# Side-chain replacements in a minibinder against a PEP-CTERM protein

The target was a PEP-CTERM protein-sorting domain-containing protein from Puniceicoccales, possibly represented here by a single domain. The binder was a helical miniprotein of 79 residues.

Target sequence: MDATKNSIDRLIQSERSGADLPQGWISTTTIAGAAIAVVPCLDASIAYSGPTNIVLDANSVTSQKNYSLNFDGDGFTDAELRQVEFGGGVSQFALAFIPNTTTRNNRVMVETAINWVQQLSSGALIGPAGNFDFGSNYLRVSFNGTLGYGNFTGRGFAGFQFEATGGTTHYAWADLEVAADGSSITVHGWAYETTANTAIQAGAVPEPAHAAGALGLLAMGAAGLRRFRGSRNR

Starting binder sequence: SKKKIKKVRKEFLDALDDYNVPEESRKELKNIYKHAYEWYEELKDKEDKENVEETFLGIAKLLIKLIKALFAALKKPSQ

This is the structural model for those sequences.
């Protein structure tokens, strides 16, 4: 009994008769059989890193641990997260450094009085109306064992403005977890809005329509997705 | 640069005086500044010098801002 072949034929005819699949990153294709065509996410407005677990903890008498955020992958650092400790570890600093020695207008979203990085909740707008600064901006600090200062402790989002290659301005978030004494930063992921001058909501990820239209993604396997989104990039 | 570091050191010491920072807090803040400077000196030749210098200057400027915020009530009135 060849019921499996009949089911496949009916599925193929359904796809051909106009079962609507998004044109984003996955396309309806079965040219080579069960493979669903993956249309690149050229129409997706948000580029997302995927979940990460990057831990910054200097964990020494005189040291720092840094992580360079390169939102658009163009080989230019858009922001740098730093964990700095000294005095035998009793002074702890968690900060975002925004370079101004380049021609790029990169910034981090901050409070107005001291260079405190704003801890944003999911859905908060990161866009042209935000309050931004460059240079060193602090998430959390503690001095000589004294419990810390700064507004960013626990899990939340930092907002960024960066300039892409070609001079366009974009907005981004990083999902961060910051120890109460500033002794660590954990980066859980990041994303940016690919449309210039357009705000992004903190925590927003690409539309799941391409994922929903990718029922054939199960047939392609997770290995293919890892190859395109893999750890090759830093 | 050495010029930027000299400037921020003066600003830090002036803030301690202008805000009448109590002796115990003054000692603590000077010790933090000293350890931050020693951190800079140790790392400036081992890592990206511009990166390490910027980090130190940022810490010193933060200490100045914190002095102003924490000891505002002790600031001497301008004569």
């Amino acid at each position: 009994m060849d019921a499996t072949k009949n089911s496949i034929d009916r599925l193929i005819q359904s796809e051909r008769s106009g079962a609507d699949l998004p044109q984003g990153w996955i396309s309806t294709t079965t040219i080579a059989g069960a493979a669903i065509a993956v249309v690149p996410c050229l129409d997706a407005s948000i580029a997302y890193s995927g979940p990460t677990n990057i831990v910054l903890d200097a964990n020494s008498v005189t040291s720092q641990k840094n992580y360079s955020l390169n939102f658009d992958g163009d080989g230019f650092t858009d922001a740098e997260l730093r964990q700095v400790e000294f005095g035998g570890g009793v002074s702890q600093f968690a900060l975002a450094f925004i370079p101004n020695t380049t021609t790029r207008n990169n910034r981090v979203m901050v409070e107005t009085a001291i260079n405190w990085v704003q801890q944003l909740s999911s859905g908060a707008l990161i866009g042209p109306a935000g309050n931004f600064d460059f240079g060193s901006n602090y998430l959390r600090v503690s001095f000589n064992g004294t419990l810390g200062y700064g507004n960013f402790t626990g899990r939340g989002f930092a907002g960024f403005q960066f300039e892409a290659t070609g001079g366009t301005t974009h907005y981004a978030w990083a999902d961060l977890e910051v120890a109460a004494d500033g002794s660590s930063i954990t980066v859980h992921g990041w994303a940016y809005e690919t449309t210039a001058n357009t705000a992004i909501q903190a925590g927003a990820v690409p539309e799941p329509a391409h994922a929903a239209g990718a029922l054939g993604l199960l047939a392609m396997g997770a290995a293919g997705l890892r190859r395109f989104r893999g750890s090759r990039n830093r | 640069s050495k010029k930027k570091i000299k400037k921020v050191r003066k600003e830090f010491l002036d803030a301690l005086d202008d805000y009448n920072v109590p002796e115990e807090s003054r000692k603590e803040l000077k010790n933090i500044y000293k350890h931050a400077y020693e951190w800079y000196e140790e790392l400036k030749d081992k890592e990206d010098k511009e990166n390490v210098e910027e980090t130190f200057l940022g810490i010193a400027k933060l200490l100045i801002k914190l002095i102003k915020a924490l000891f505002a009530a002790l600031k001497k009135p301008s004569q």

The site lay mostly on β-strands and adjoining loops. It included an aromatic surface formed by target F86, F93, W116, Y138 and F143, and a polar region around T62, S63, Q64 and R82. The binder presented its second and third helices to this site.

All structures and changes in binding were predicted computationally, and none was confirmed by measurement. Each mutant was made from, and compared with, the best design up to that point, termed the parent sequence.

## W39Y

Binder W39, in helix 2, packed against target T62, Q64, V84 and F86 and hydrogen-bonded to the backbone of S63. Owing to W39Y, the complex was predicted to weaken, and the replacement was dropped. The mutant could not be placed reliably on the target. The tyrosine hydroxyl may have been poorly accommodated on this partly nonpolar surface.

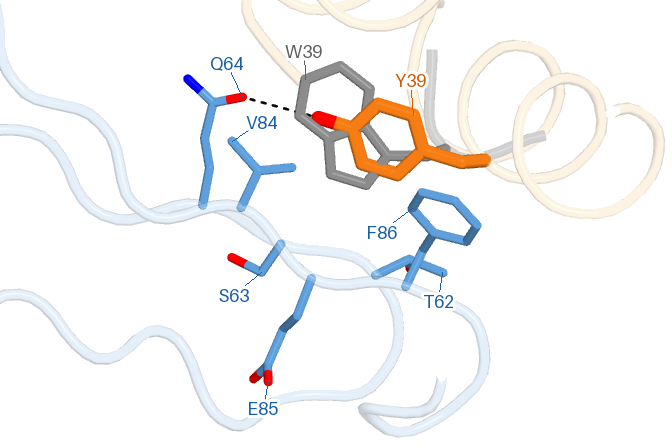
W39Y beside target T62, S63, Q64, V84, E85 and F86, with the old side chain gray, the new one orange and target residues blue. Here and below, any dashes link polar atoms that lie close in one sampled model; the discussion ignores those that don't recur across predictions.

## N51S

Binder N51, in helix 3, hydrogen-bonded to target Q64, E80 and R82. Against the parent sequence, N51S was predicted to give a better binder, and it was carried forward. Serine retained only the bond to Q64, so the gain did not come from additional bonding at this position. A shorter polar side chain may have let the helix settle more comfortably.

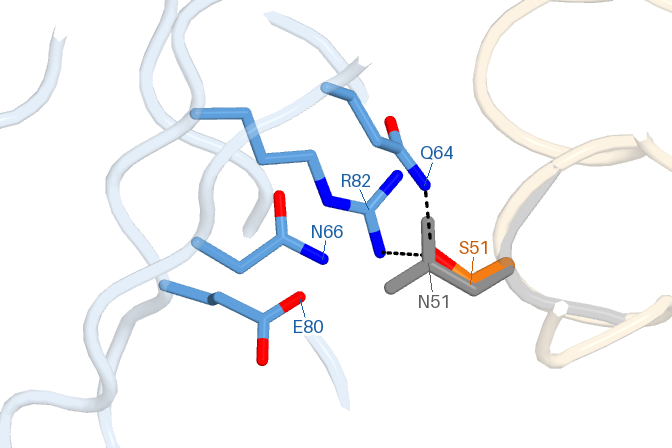
N51S with target Q64, N66, E80 and R82, the old binder superimposed on the new pose.

## T55F

Binder T55, a turn further along helix 3, hydrogen-bonded to target Q64 and R82 and rested against V84. Due to T55F, the predicted interaction was severely undermined, and threonine was kept. No dependable binding geometry emerged. Phenylalanine lacks the hydroxyl and is much larger, so it probably both removed polar bonds and crowded the site.

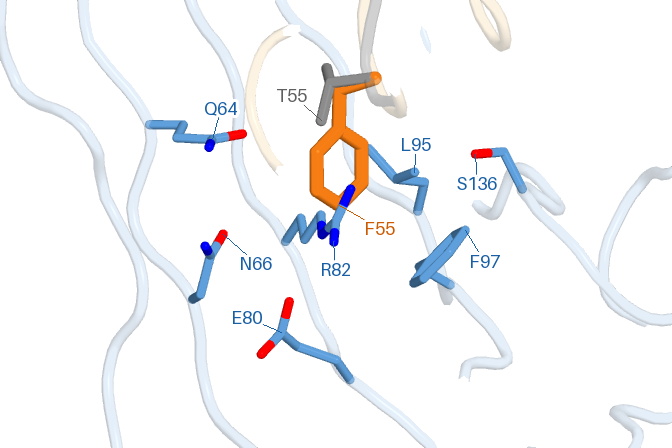
T55F superimposed on the earlier design's pose, with target Q64, R82, F97 and nearby residues.

## V52Q

Binder V52, in helix 3, only grazed target Q64. V52Q probably impaired binding greatly, according to the prediction, and was rejected. The mutant's position on the target was uncertain. So marginal a contact did not explain the loss, although valine may have supported the binder's own helical packing.

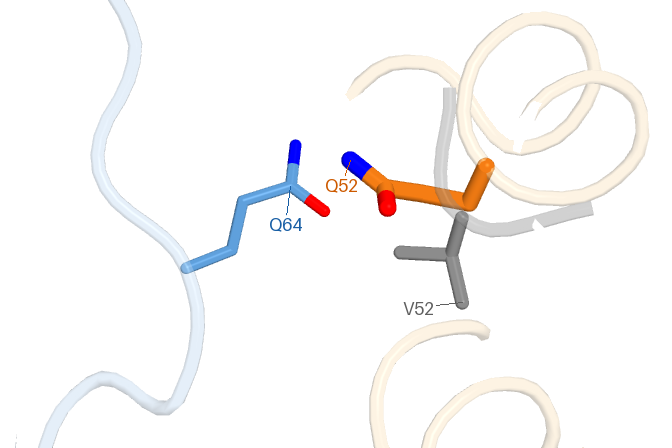
V52Q beside target Q64.

## L70K

Binder L70, late in helix 3, had no consistent contact with the target in the parent sequence. With L70K, the complex was predicted to stay about as stable as before, and leucine was retained. Lysine formed a hydrogen bond to target Y149. At the interface edge, competition from water may have left such a bond with little net value.

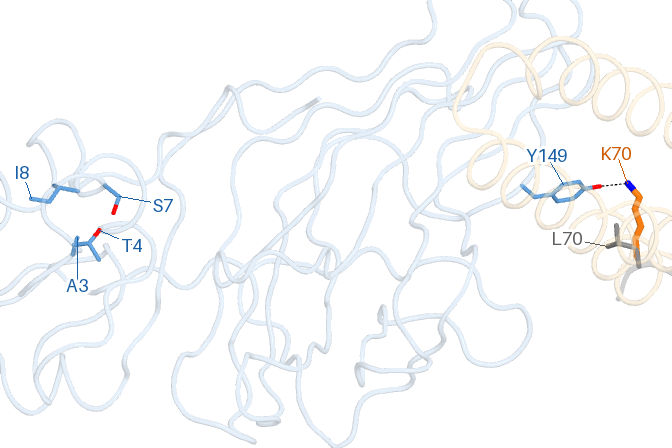
L70K with target A3, T4, S7, I8 and Y149.

## I59L

Binder I59, in helix 3, lay against target F86, F93 and Y138, with a backbone hydrogen bond to Y138. Against the parent sequence, I59L was predicted to yield a poorer binder and was discarded. Leucine preserved the hydrogen bond and the contacts with both phenylalanines, but no longer packed on Y138. Since the two residues are isomers, the position of the branch seemed to matter to the fit.

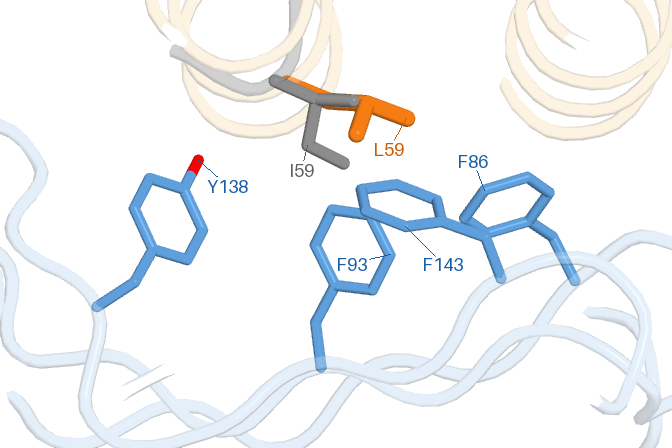
I59L among target F86, F93, Y138 and F143.

## S51V

Binder S51 hydrogen-bonded to target Q64. Due to S51V, the modelled interaction was badly undermined, so serine remained. The calculation found no convincing arrangement of the complex. Valine probably pressed a branched, nonpolar group against polar target side chains that it could not bond to.

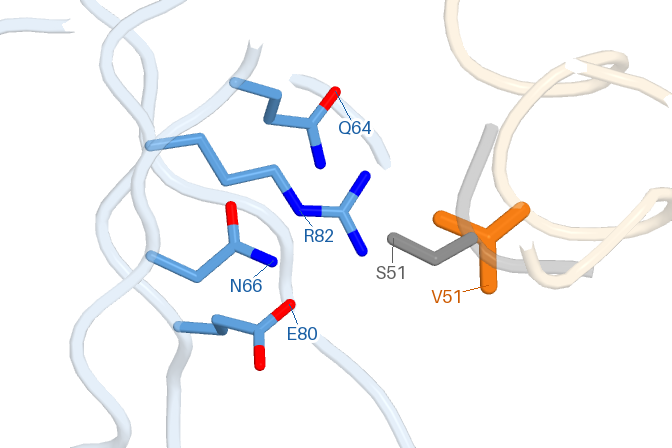
S51V with target Q64, N66, E80 and R82.

## L66W

Binder L66, in helix 3, sat against target W116 and F143. L66W probably impaired binding in the model and was not adopted. Tryptophan contacted target Y149 instead of those rings, while binder W39 gained a hydrogen bond to the backbone of target E85. The indole was perhaps too bulky for the space leucine had filled, and the new contacts apparently did not compensate.

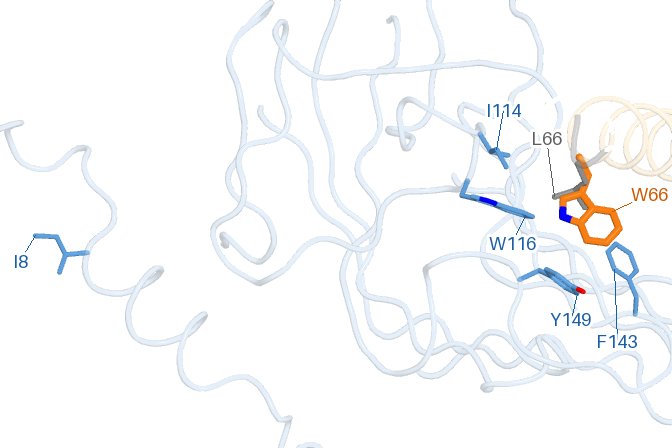
L66W with target I8, I114, W116, F143 and Y149.

## L43Y

Binder L43, in helix 2, packed against target T62 and S63. After L43Y, the predicted complex remained about as strong, and the parent sequence stood. Tyrosine touched only S63, and binder E47 acquired a hydrogen bond to the same target residue. This position appeared to have room for a ring, with losses and gains roughly balancing.

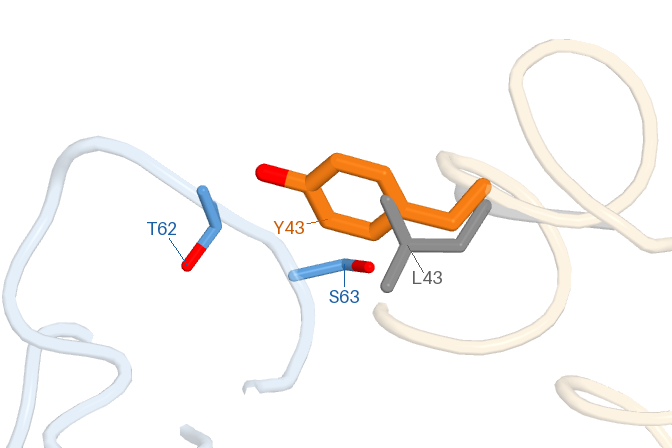
L43Y beside target T62 and S63.

## W39F

In the current parent sequence, binder W39 lay against target Q64, V84 and F86. Against that parent, W39F was predicted to produce a far better binder, and it was carried forward alongside N51S. Phenylalanine kept these contacts and added target T62, although binder A69 lost contact with target I114. A compact, wholly nonpolar ring seemed to fit best here. The earlier tyrosine differed from it by only a hydroxyl, which suggested that this group was unwelcome, though that mutant had a different parent.

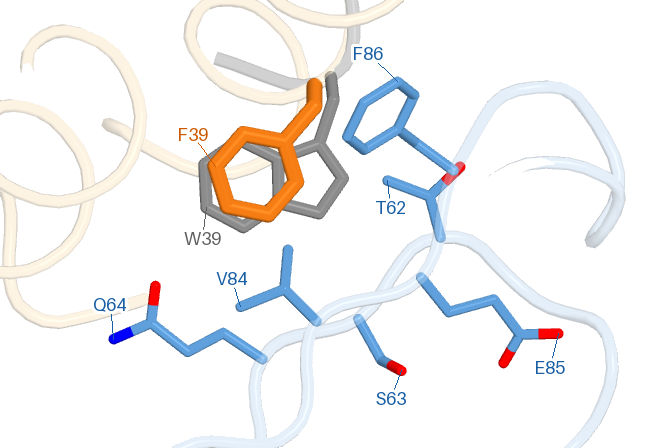
W39F with target T62, S63, Q64, V84, E85 and F86.

## L63Y

Binder L63, in helix 3, packed against target F143. Under L63Y, the predicted interaction was essentially undisturbed, and leucine was kept. Tyrosine reached target F93 as well as F143, while binder H35 lost contact with target G87. The ring could presumably provide the same hydrophobic cover as leucine, without a net benefit.

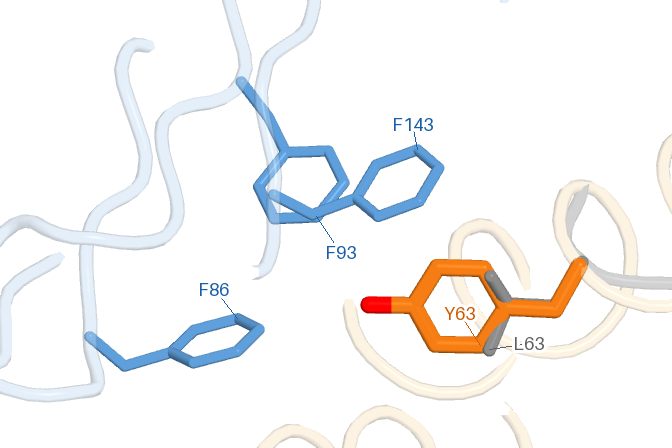
L63Y with target F86, F93 and F143.

## L63Q

The same binder leucine, resting on target F143, was next replaced by glutamine. L63Q probably impaired binding, as modelled, and was set aside. Glutamine still touched F143, but binder S51 lost a hydrogen bond that it made to target R82 in this parent. An amide was likely a poorer partner for the aromatic surface than either leucine or a tyrosine ring.

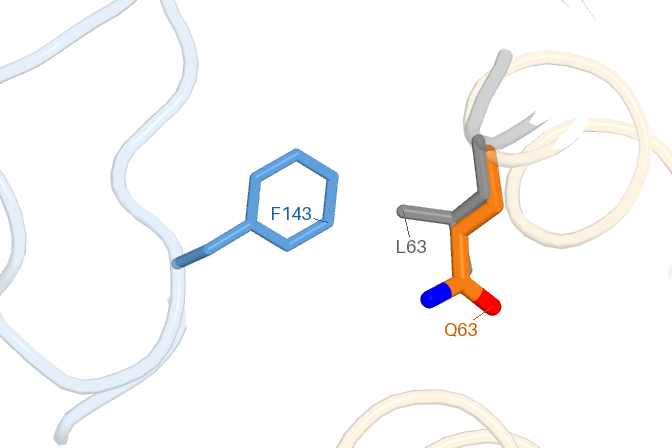
L63Q beside target F143.

## S51A

Binder S51 now hydrogen-bonded to both target Q64 and R82. Owing to S51A, the complex was predicted to weaken sharply, and serine was again retained. Alanine merely brushed these residues, although binder F39 gained contact with target S63. Because the replacement removed only the hydroxyl, small size alone seemed insufficient. Together, the residues tested here pointed to a need for a side chain both short and able to hydrogen-bond.

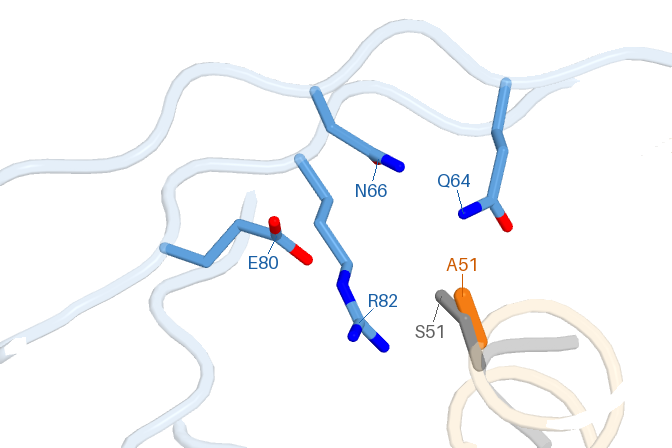
S51A with target Q64, N66, E80 and R82.

## L43V

Binder L43 again lay against target T62 and S63. Against the parent sequence, L43V was predicted to leave a poorer binder and was dropped. Valine touched only T62, while binder F39 picked up target S63. Valine may have been too short to reach S63, which both leucine and tyrosine contacted, and its lower helix propensity may also have contributed.

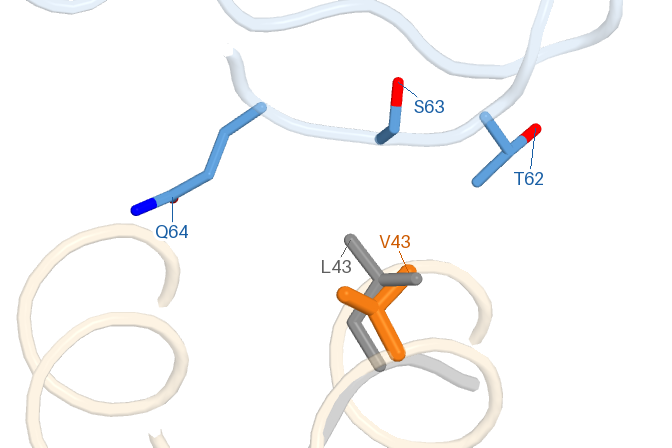
L43V with target T62, S63 and Q64.

## I32V

Binder I32, in helix 2, packed against target F143 and N144. Due to I32V, the predicted interaction was reinforced, and the replacement was kept. Valine contacted only F143, and binder E28 gained a backbone hydrogen bond with target N144. Removing a methyl group may have allowed the helix to approach this loop more closely.

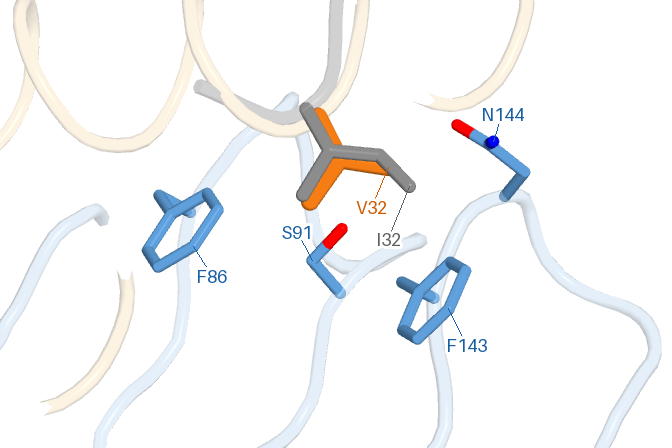
I32V with target F86, S91, F143 and N144.

## The final design and the preferences of the target

The best design carried I32V/W39F/N51S. It had a confidently modelled interface and was predicted to bind far better than the starting sequence.

Final binder sequence: SKKKIKKVRKEFLDALDDYNVPEESRKELKNVYKHAYEFYEELKDKEDKESVEETFLGIAKLLIKLIKALFAALKKPSQ

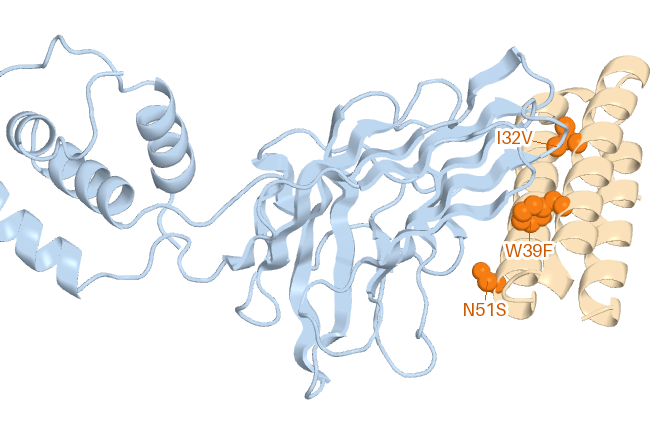
The final complex, with the target pale blue, the binder pale orange and the side chains that differ from the start shown as orange spheres.

The predictions favored a closely fitted hydrophobic face over the target's aromatic surface. Binder position 39 was best served by phenylalanine, lying against target V84 and F86, and position 32 by valine, against F143. Isoleucine was preferred at binder position 59 and leucine at 66, while 43 and 63 accepted either leucine or tyrosine. Binder L62 also sat among the target's rings, and E54 formed a salt bridge with target R82, but neither was varied.

Opposite target Q64 and R82, the predictions favored small hydroxyl-bearing side chains, namely serine at binder position 51 and threonine at 55. They argued against nonpolar replacements at those positions, tyrosine at 39, valine at 43, leucine at 59, tryptophan at 66, and glutamine at 52 or 63. Every retained replacement made a side chain smaller, but the modelled losses with S51A and L43V suggested that trimming helped only where the necessary bonding and reach were preserved.